Redesigning a minibinder for a zinc ribbon protein

The target is a zinc ribbon domain-containing protein from Bacteroidota.

Target sequence: MDIEKAKYIINYFSHLLNREEQIAIKHTNSCIIRGDDFDKPQIRNIYLKHGWITEDQEILQLLLNGYDNFQIQVAKRILEQNPDKIFLNNCPECGKLARTPLAKQCRFCGHNWHK

Starting binder sequence: DLEEIIQKYPLNAQLKFMAIMHKKFRAEEKAKELGLSKKAQKKISEFFDNLIEKFVKKVQEEYQ

Backbone model:
Amino acid sequence: MDIEKAKYIINYFSHLLNREEQIAIKHTNSCIIRGDDFDKPQIRNIYLKHGWITEDQEILQLLLNGYDNFQIQVAKRILEQNPDKIFLNNCPECGKLARTPLAKQCRFCGHNWHK
Amino acid sequence: DLEEIIQKYPLNAQLKFMAIMHKKFRAEEKAKELGLSKKAQKKISEFFDNLIEKFVKKVQEEYQ
């Protein structure tokens, strides 16, 4: 499981995330969204009120080994528990994973499978 | 109400919603800091509220 495959699974099959995983993803991405406002107490309070960040230590423990590792572990769980629900759109020519489940052209070799 | 609606959709749509909301919060804060009139502050909030509503409706149409 590489990070690009994990991002593909999480982004396009996000309905298979459990609640704790969704909160951990929102919590992590809130740092990027807030940018320079990250340390402002007023902004933090707004994000807590909306449930976009968490103080739940059990959820935060999912992130202890880094966000990339978290994403890989989540994607592995999703694949293990839902093999029939995941569509991996691999290029029929080079075998590499396409950008989206609906892509009809490989971003690596240029092979086109429109029909 | 719009936030409750968006939570039923894929996570990337929810993250985009959060980003638009943050731009609203920042613009409202800046308007107060600059001492803009109440009328101007209300127009700024209404602009983002309309933008957020259009975004949520676009998501609803995409995932029907």

Every gain, loss or lack of effect described here, like every structure, is a computed estimate rather than a measurement.

Q: With the starting binder as the parent, what does P10A + A19L + R26F do? Binder residues P10 and A19 only graze target S14 and I33, respectively, while R26 forms a salt bridge with target D37.

A: Predicted affinity falls sharply. The variant cannot be placed reliably on the target, so its contacts are unknown. Phenylalanine cannot keep the salt bridge, which may contribute.

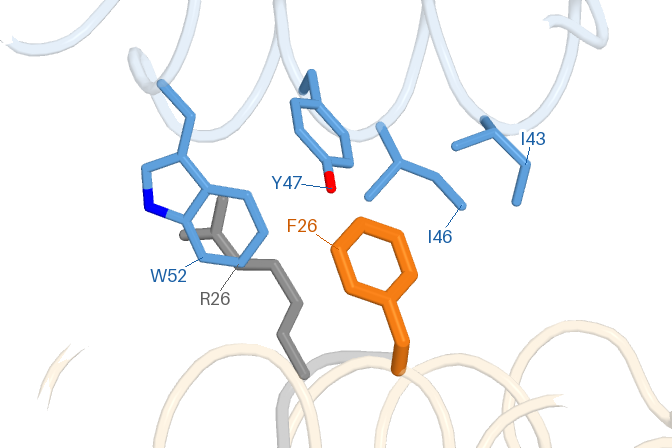
R26F near target I43, I46, Y47 and W52, with the old binder overlaid on the new pose (old side chain gray, new orange, target residues blue). The close-ups each come from a single predicted structure, whose polar contacts are dashed; a bond that most other predictions lack is treated as absent in the text.

Q: How does M18D + A19I compare? M18 rests against target K26, I33 and W52, and A19 skims target I33.

A: Predicted binding is essentially unchanged, and the parent stays. The binder shifts: D18 hydrogen-bonds to target W52, I19 meets target I33, and binder E3 loses its hold on W52. The new contacts may offset the lost ones.

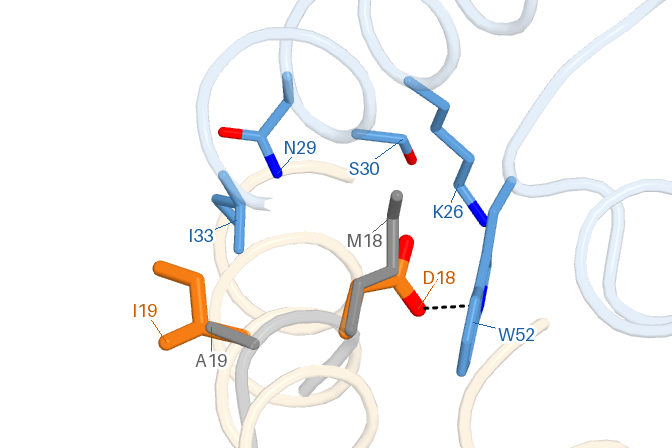
M18D + A19I beside target K26, N29, S30, I33 and W52.

Q: What about P10Q + L11W + R26W? P10 lies near target S14, and R26 pairs with target D37. L11 touches target I25 and has a backbone hydrogen bond with S14.

A: This variant scores far below the parent. No dependable complex emerges, though two bulky tryptophans may be hard to accommodate.

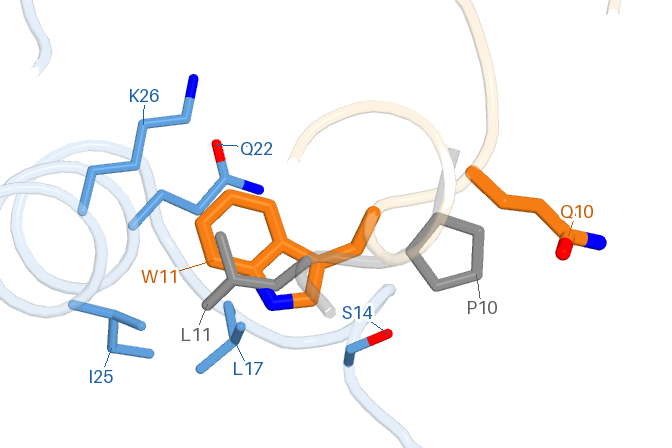
L11W and P10Q near target S14, L17, I25 and K26.

Q: Q14 hydrogen-bonds to target K26, and E29 just reaches target Q42. What follows from Q14A + E29D?

A: Predicted binding is greatly reduced, and the binder's position is uncertain. Alanine cannot make glutamine's side-chain bond, but that loss cannot be separated from the shortening of residue 29.

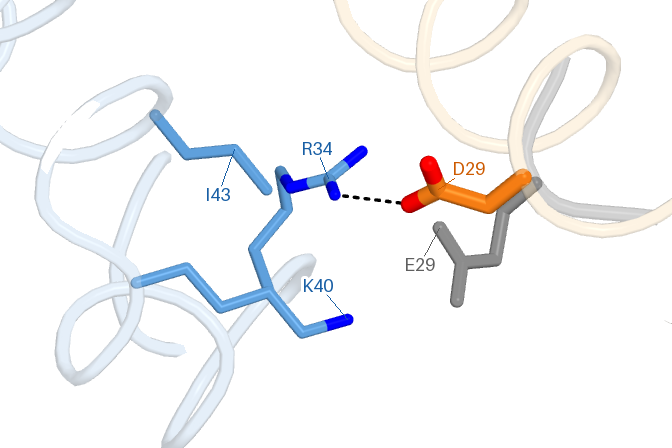
E29D near target R34, K40 and I43, with the old binder overlaid on the new pose.

Q: How does L11H + H22Y fare? L11 meets target S14 and I25. H22 lies against target I33, R34 and D37, and hydrogen-bonds to target D37 and Y47.

A: It is far inferior by the score, with no trustworthy placement. Histidine may be too polar for target I25, or tyrosine too long for the space around binder position 22.

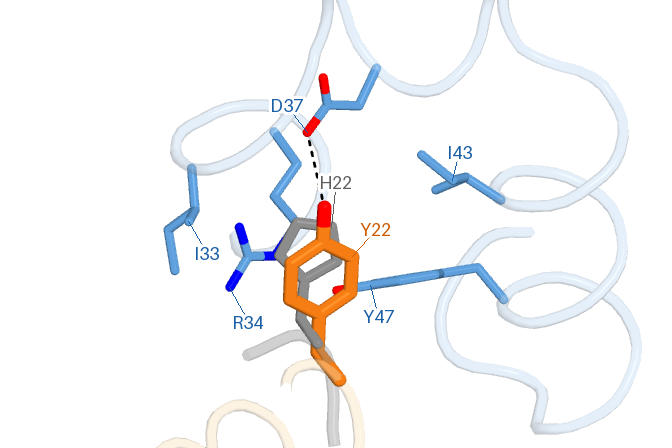
H22Y among target I33, R34, D37, I43 and Y47.

Q: N12 brushes target N11, L15 touches target N29, and F25 covers target I46 and W52. What happens with N12D + L15A + F25A?

A: Predicted affinity falls steeply. The modelled arrangement is too doubtful to interpret, but the two alanines plausibly remove useful nonpolar surface.

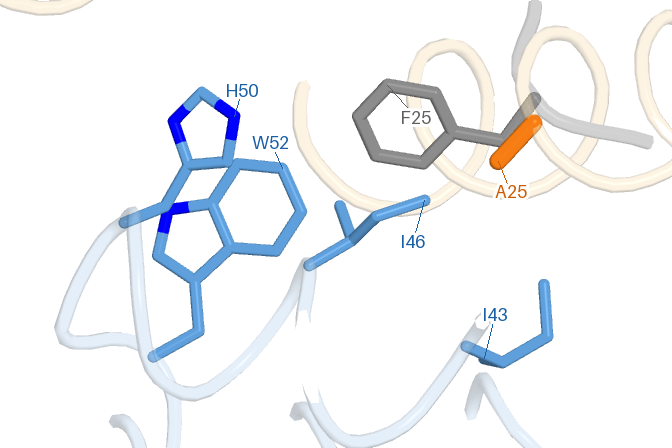
F25A facing target I43, I46, H50 and W52.

Q: And L15Q + V56L? L15 sits against target N29, whereas V56, in the binder's third helix, has no lasting contact with the target.

A: The variant scores below the parent. Q15 still touches target N29, but binder E3 and Q14 lose their hydrogen bonds to target H50 and K26. Binder R26 also approaches the similarly charged target R34, so the cost may be indirect.

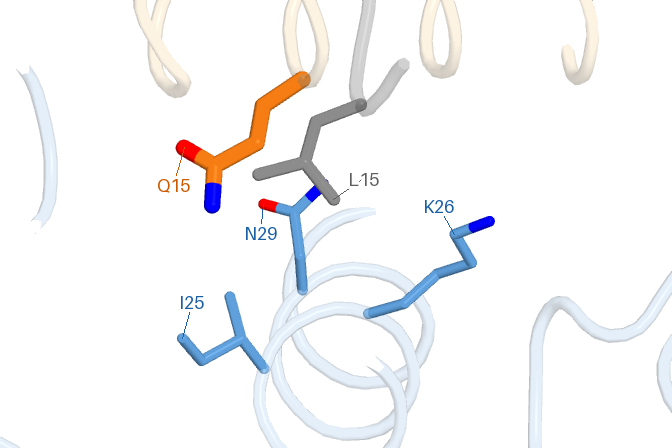
L15Q beside target I25, K26 and N29.

Q: What does L11Y + F25R + E29A bring? L11 contacts target S14 and I25, F25 lies over target I46 and W52, and E29 grazes target Q42.

A: Predicted binding is much reduced, leaving no clear binding geometry. Charged arginine probably suits the nonpolar patch poorly, although the other changes may share the blame.

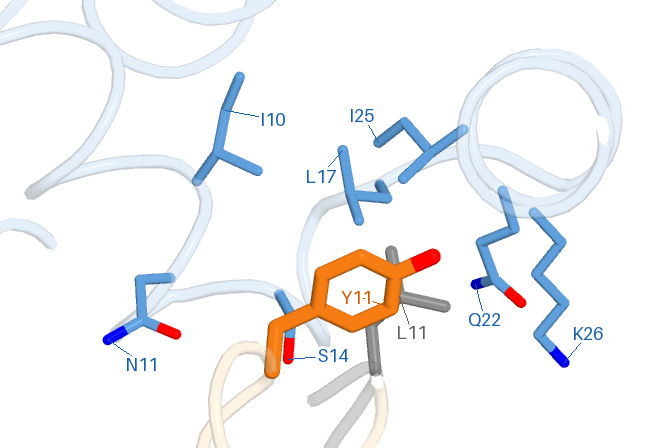
L11Y near target N11, S14, L17 and I25.

Q: Both M18 and M21 lean on target W52, and M18 also reaches target K26 and I33. How does M18T + M21L do?

A: It is inferior by the score, and its contacts cannot be assigned. Branched side chains may follow the tryptophan's surface less readily than flexible methionines.

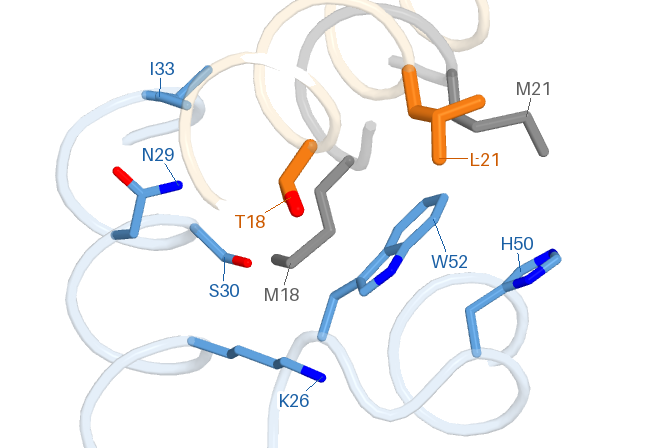
M18T + M21L near target K26, I33, H50 and W52.

Q: What is the effect of L15N + F17Y, where L15 meets target N29 and F17 meets target W52?

A: Predicted affinity falls a long way. Both changes add polarity to the binding helix, a possible cause that the unreliable structure cannot confirm.

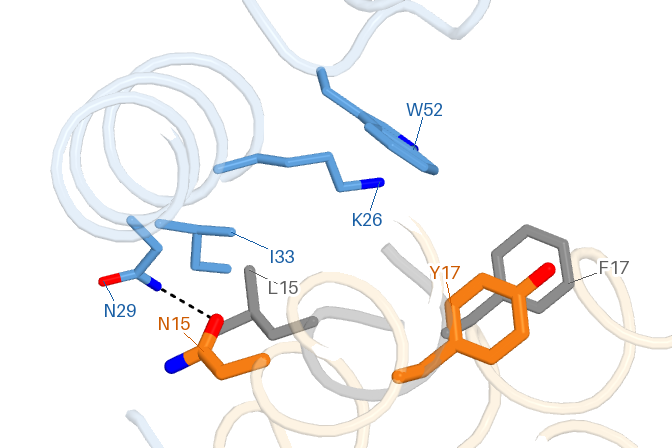
L15N + F17Y beside target K26, N29, I33 and W52.

Q: P10 only skims target S14, while M18 spans target K26, I33 and W52. Where does P10A + M18L land?

A: It scores below the parent, without a convincing docked position. Losing proline may loosen the binder's loop, or leucine may fit less well than methionine.

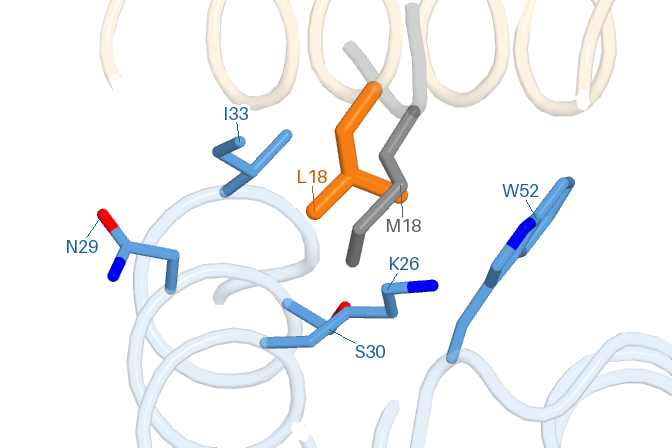
M18L among target K26, N29, S30, I33 and W52.

Q: What comes of M18Y + H22F? M18 touches target K26, I33 and W52. H22 sits by target I33 and R34 and hydrogen-bonds to target D37 and Y47.

A: Predicted binding is reduced. Y18 keeps only target K26, while F22 contacts target S30, I33, Y47 and W52 but cannot hydrogen-bond through its ring. Binder E3 also loses its bonds, and the new packing apparently fails to compensate.

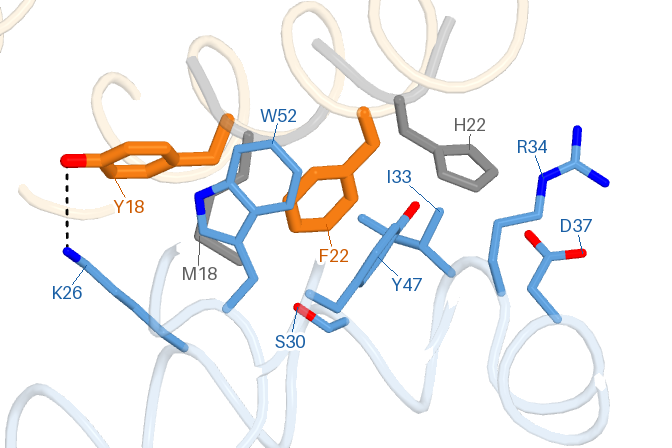
M18Y + H22F near target K26, S30, I33, Y47 and W52.

Q: How about H22Q + E29V + Y63H? H22 hydrogen-bonds to target D37 and Y47, E29 hardly reaches target Q42, and Y63 makes no persistent target contact.

A: This variant scores far above the parent and takes its place. Q22 hydrogen-bonds to target S30 and nestles against target Y47 and W52, while V29 meets target Q42 and I43. Binder E33 gains a salt bridge with target K40, though binder E3 leaves target W52. Glutamine probably suits this partly polar site, and valine the nonpolar I43, but no single change can take the credit. H63 still makes no lasting contact.

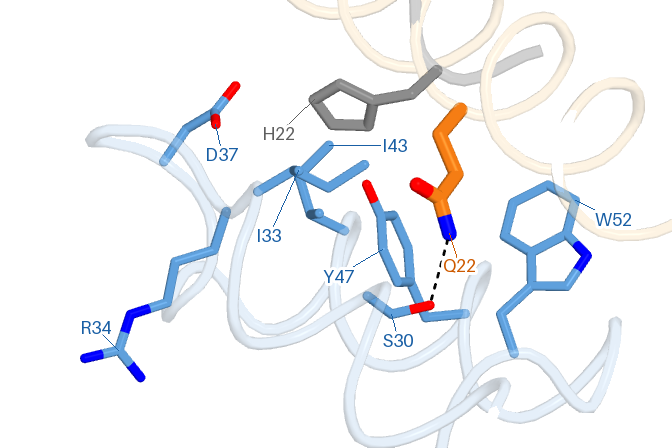
H22Q among target S30, I33, D37, Y47 and W52.

Q: In the new parent, M18 touches target K26 and W52, and Q22 bonds to target S30. What does M18L + Q22M do?

A: Predicted affinity falls heavily. L18 keeps the same neighbours, and M22 lies against target S30, I33, Y47 and W52 without the hydrogen bond. Since methionine is close to glutamine in size, the missing amide is a reasonable suspect.

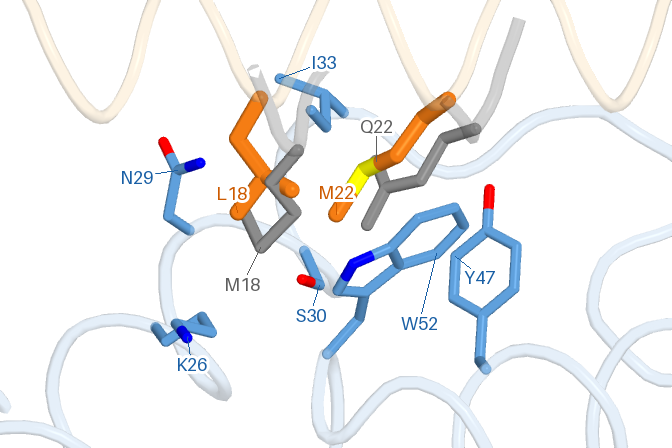
M18L + Q22M near target K26, S30, I33, Y47 and W52.

Q: E3 hydrogen-bonds to target H50, L11 touches target I25, and F25 meets target I46, H50 and W52. What of E3P + L11K + F25Q?

A: The variant is far inferior by the score, and no reliable complex is predicted. Polar replacements at 11 and 25 probably weaken nonpolar contacts, and proline may disturb the first helix.

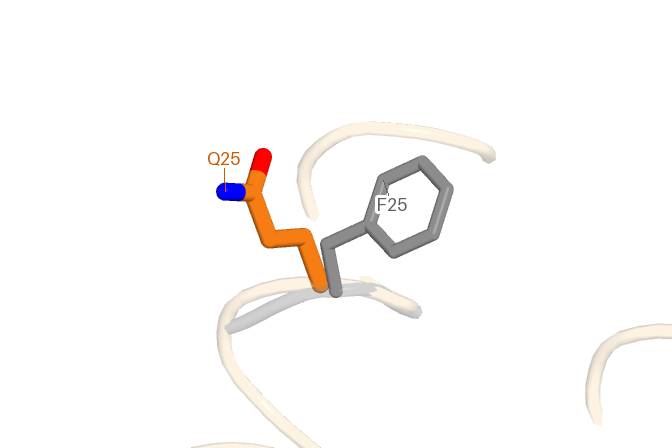
F25Q with the old binder overlaid on the new pose and no target residue close enough to draw.

Q: How does L15F + M18Q + R26E compare? L15 contacts target I25, K26 and N29, M18 contacts target K26 and W52, and R26 pairs with target D37.

A: Predicted binding is sharply reduced. F15 retains target I25 and N29, Q18 hydrogen-bonds to target S30 and the K26 backbone, and E26 pairs with target R34 and bonds to target Y47. Binder E3 and Q14 lose hydrogen bonds, but the contacts do not readily explain so large a drop.

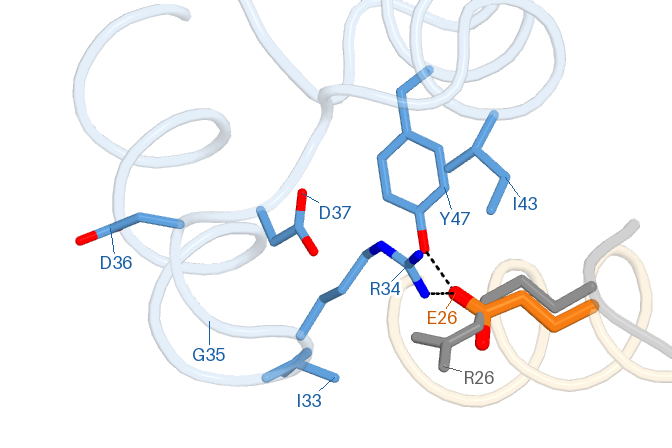
R26E near target R34, D37, I43 and Y47.

Q: What happens with E3Y + F25I? E3 hydrogen-bonds to target H50, and F25 rests on target I46, H50 and W52.

A: Predicted affinity rises, and this variant becomes the parent. Y3 merely brushes target K26, while binder I25 keeps target I46 and W52. Binder P10 now meets target N11 and Y12, and L11 forms a hydrogen bond between its backbone and that of N11, although Q14 loses its bond to target K26. Together, the changes may let the start of the second helix settle closer.

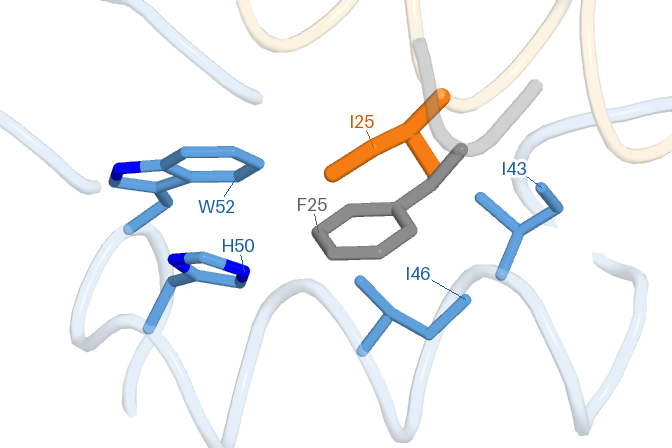
F25I facing target I43, I46, H50 and W52.

Q: Q22 bonds to target S30, while R26 now touches target I43 and hydrogen-bonds to target Y47. What does Q22F + R26W yield?

A: It scores far below the parent. F22 spreads across target S30, I33, R34, Y47 and W52, and W26 leans on target R34. Both hydrogen bonds are gone, suggesting that aromatic bulk is a poor substitute here.

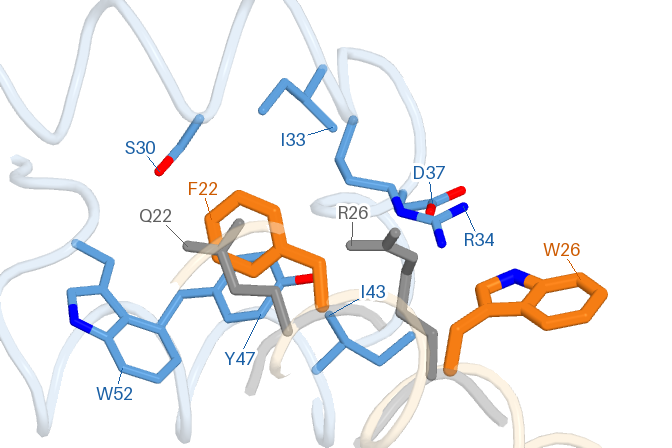
Q22F + R26W among target S30, I33, R34, Y47 and W52.

Q: And L15V + Q22V? L15 lies against target I25 and N29, and Q22 bonds to target S30 beside target Y47 and W52.

A: Predicted binding is greatly reduced. V15 keeps only target N29, and V22 touches target I33, Y47 and W52 without bonding to S30. The binder shifts, losing the P10 contacts and the backbone bond from L11 to target N11. The valines may be too short to hold the helix in place.

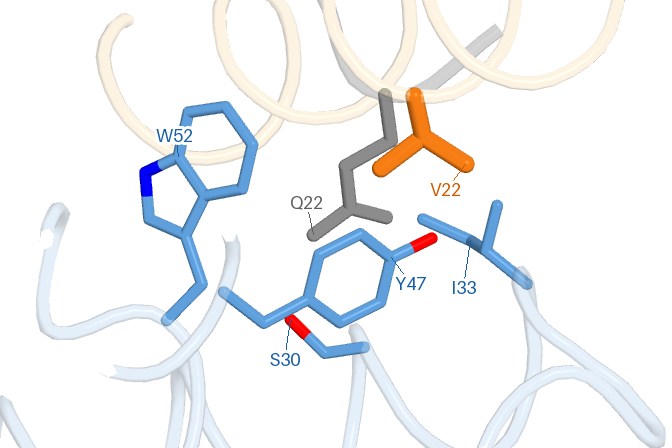
Q22V near target S30, I33, Y47 and W52.

The best design overall carries E3Y + H22Q + F25I + E29V + Y63H. It is far superior to the start by the score, and its interface is predicted with confidence.

Final binder sequence: DLYEIIQKYPLNAQLKFMAIMQKKIRAEVKAKELGLSKKAQKKISEFFDNLIEKFVKKVQEEHQ

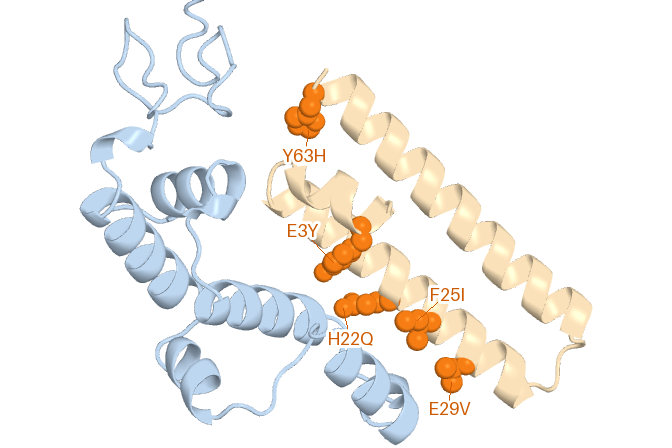
The final complex, with the target pale blue, the binder pale orange and the changed side chains as orange spheres.

The predictions favor an interface carried by the binder's second helix. At its centre, M18, M21, Q22 and I25 gather around target W52. Position 22 appears to want a polar side chain of moderate size that can hydrogen-bond to target S30. Every variant replacing that glutamine scores far lower, although each carries another change too.

On either side, the predictions favor nonpolar residues: proline at 10 against target N11 and Y12, leucines at 11 and 15 against target I25, isoleucine or phenylalanine at 25 against target I46, and valine at 29 against target I43. Binder R26 and E33 add polar links to target Y47 and K40.

Because the changes come in groups, the things to avoid are tentative. The predictions disfavor aromatic residues at 22 and 26, polar or bulky replacements for L11 and L15, and tiny, polar or charged side chains at 25.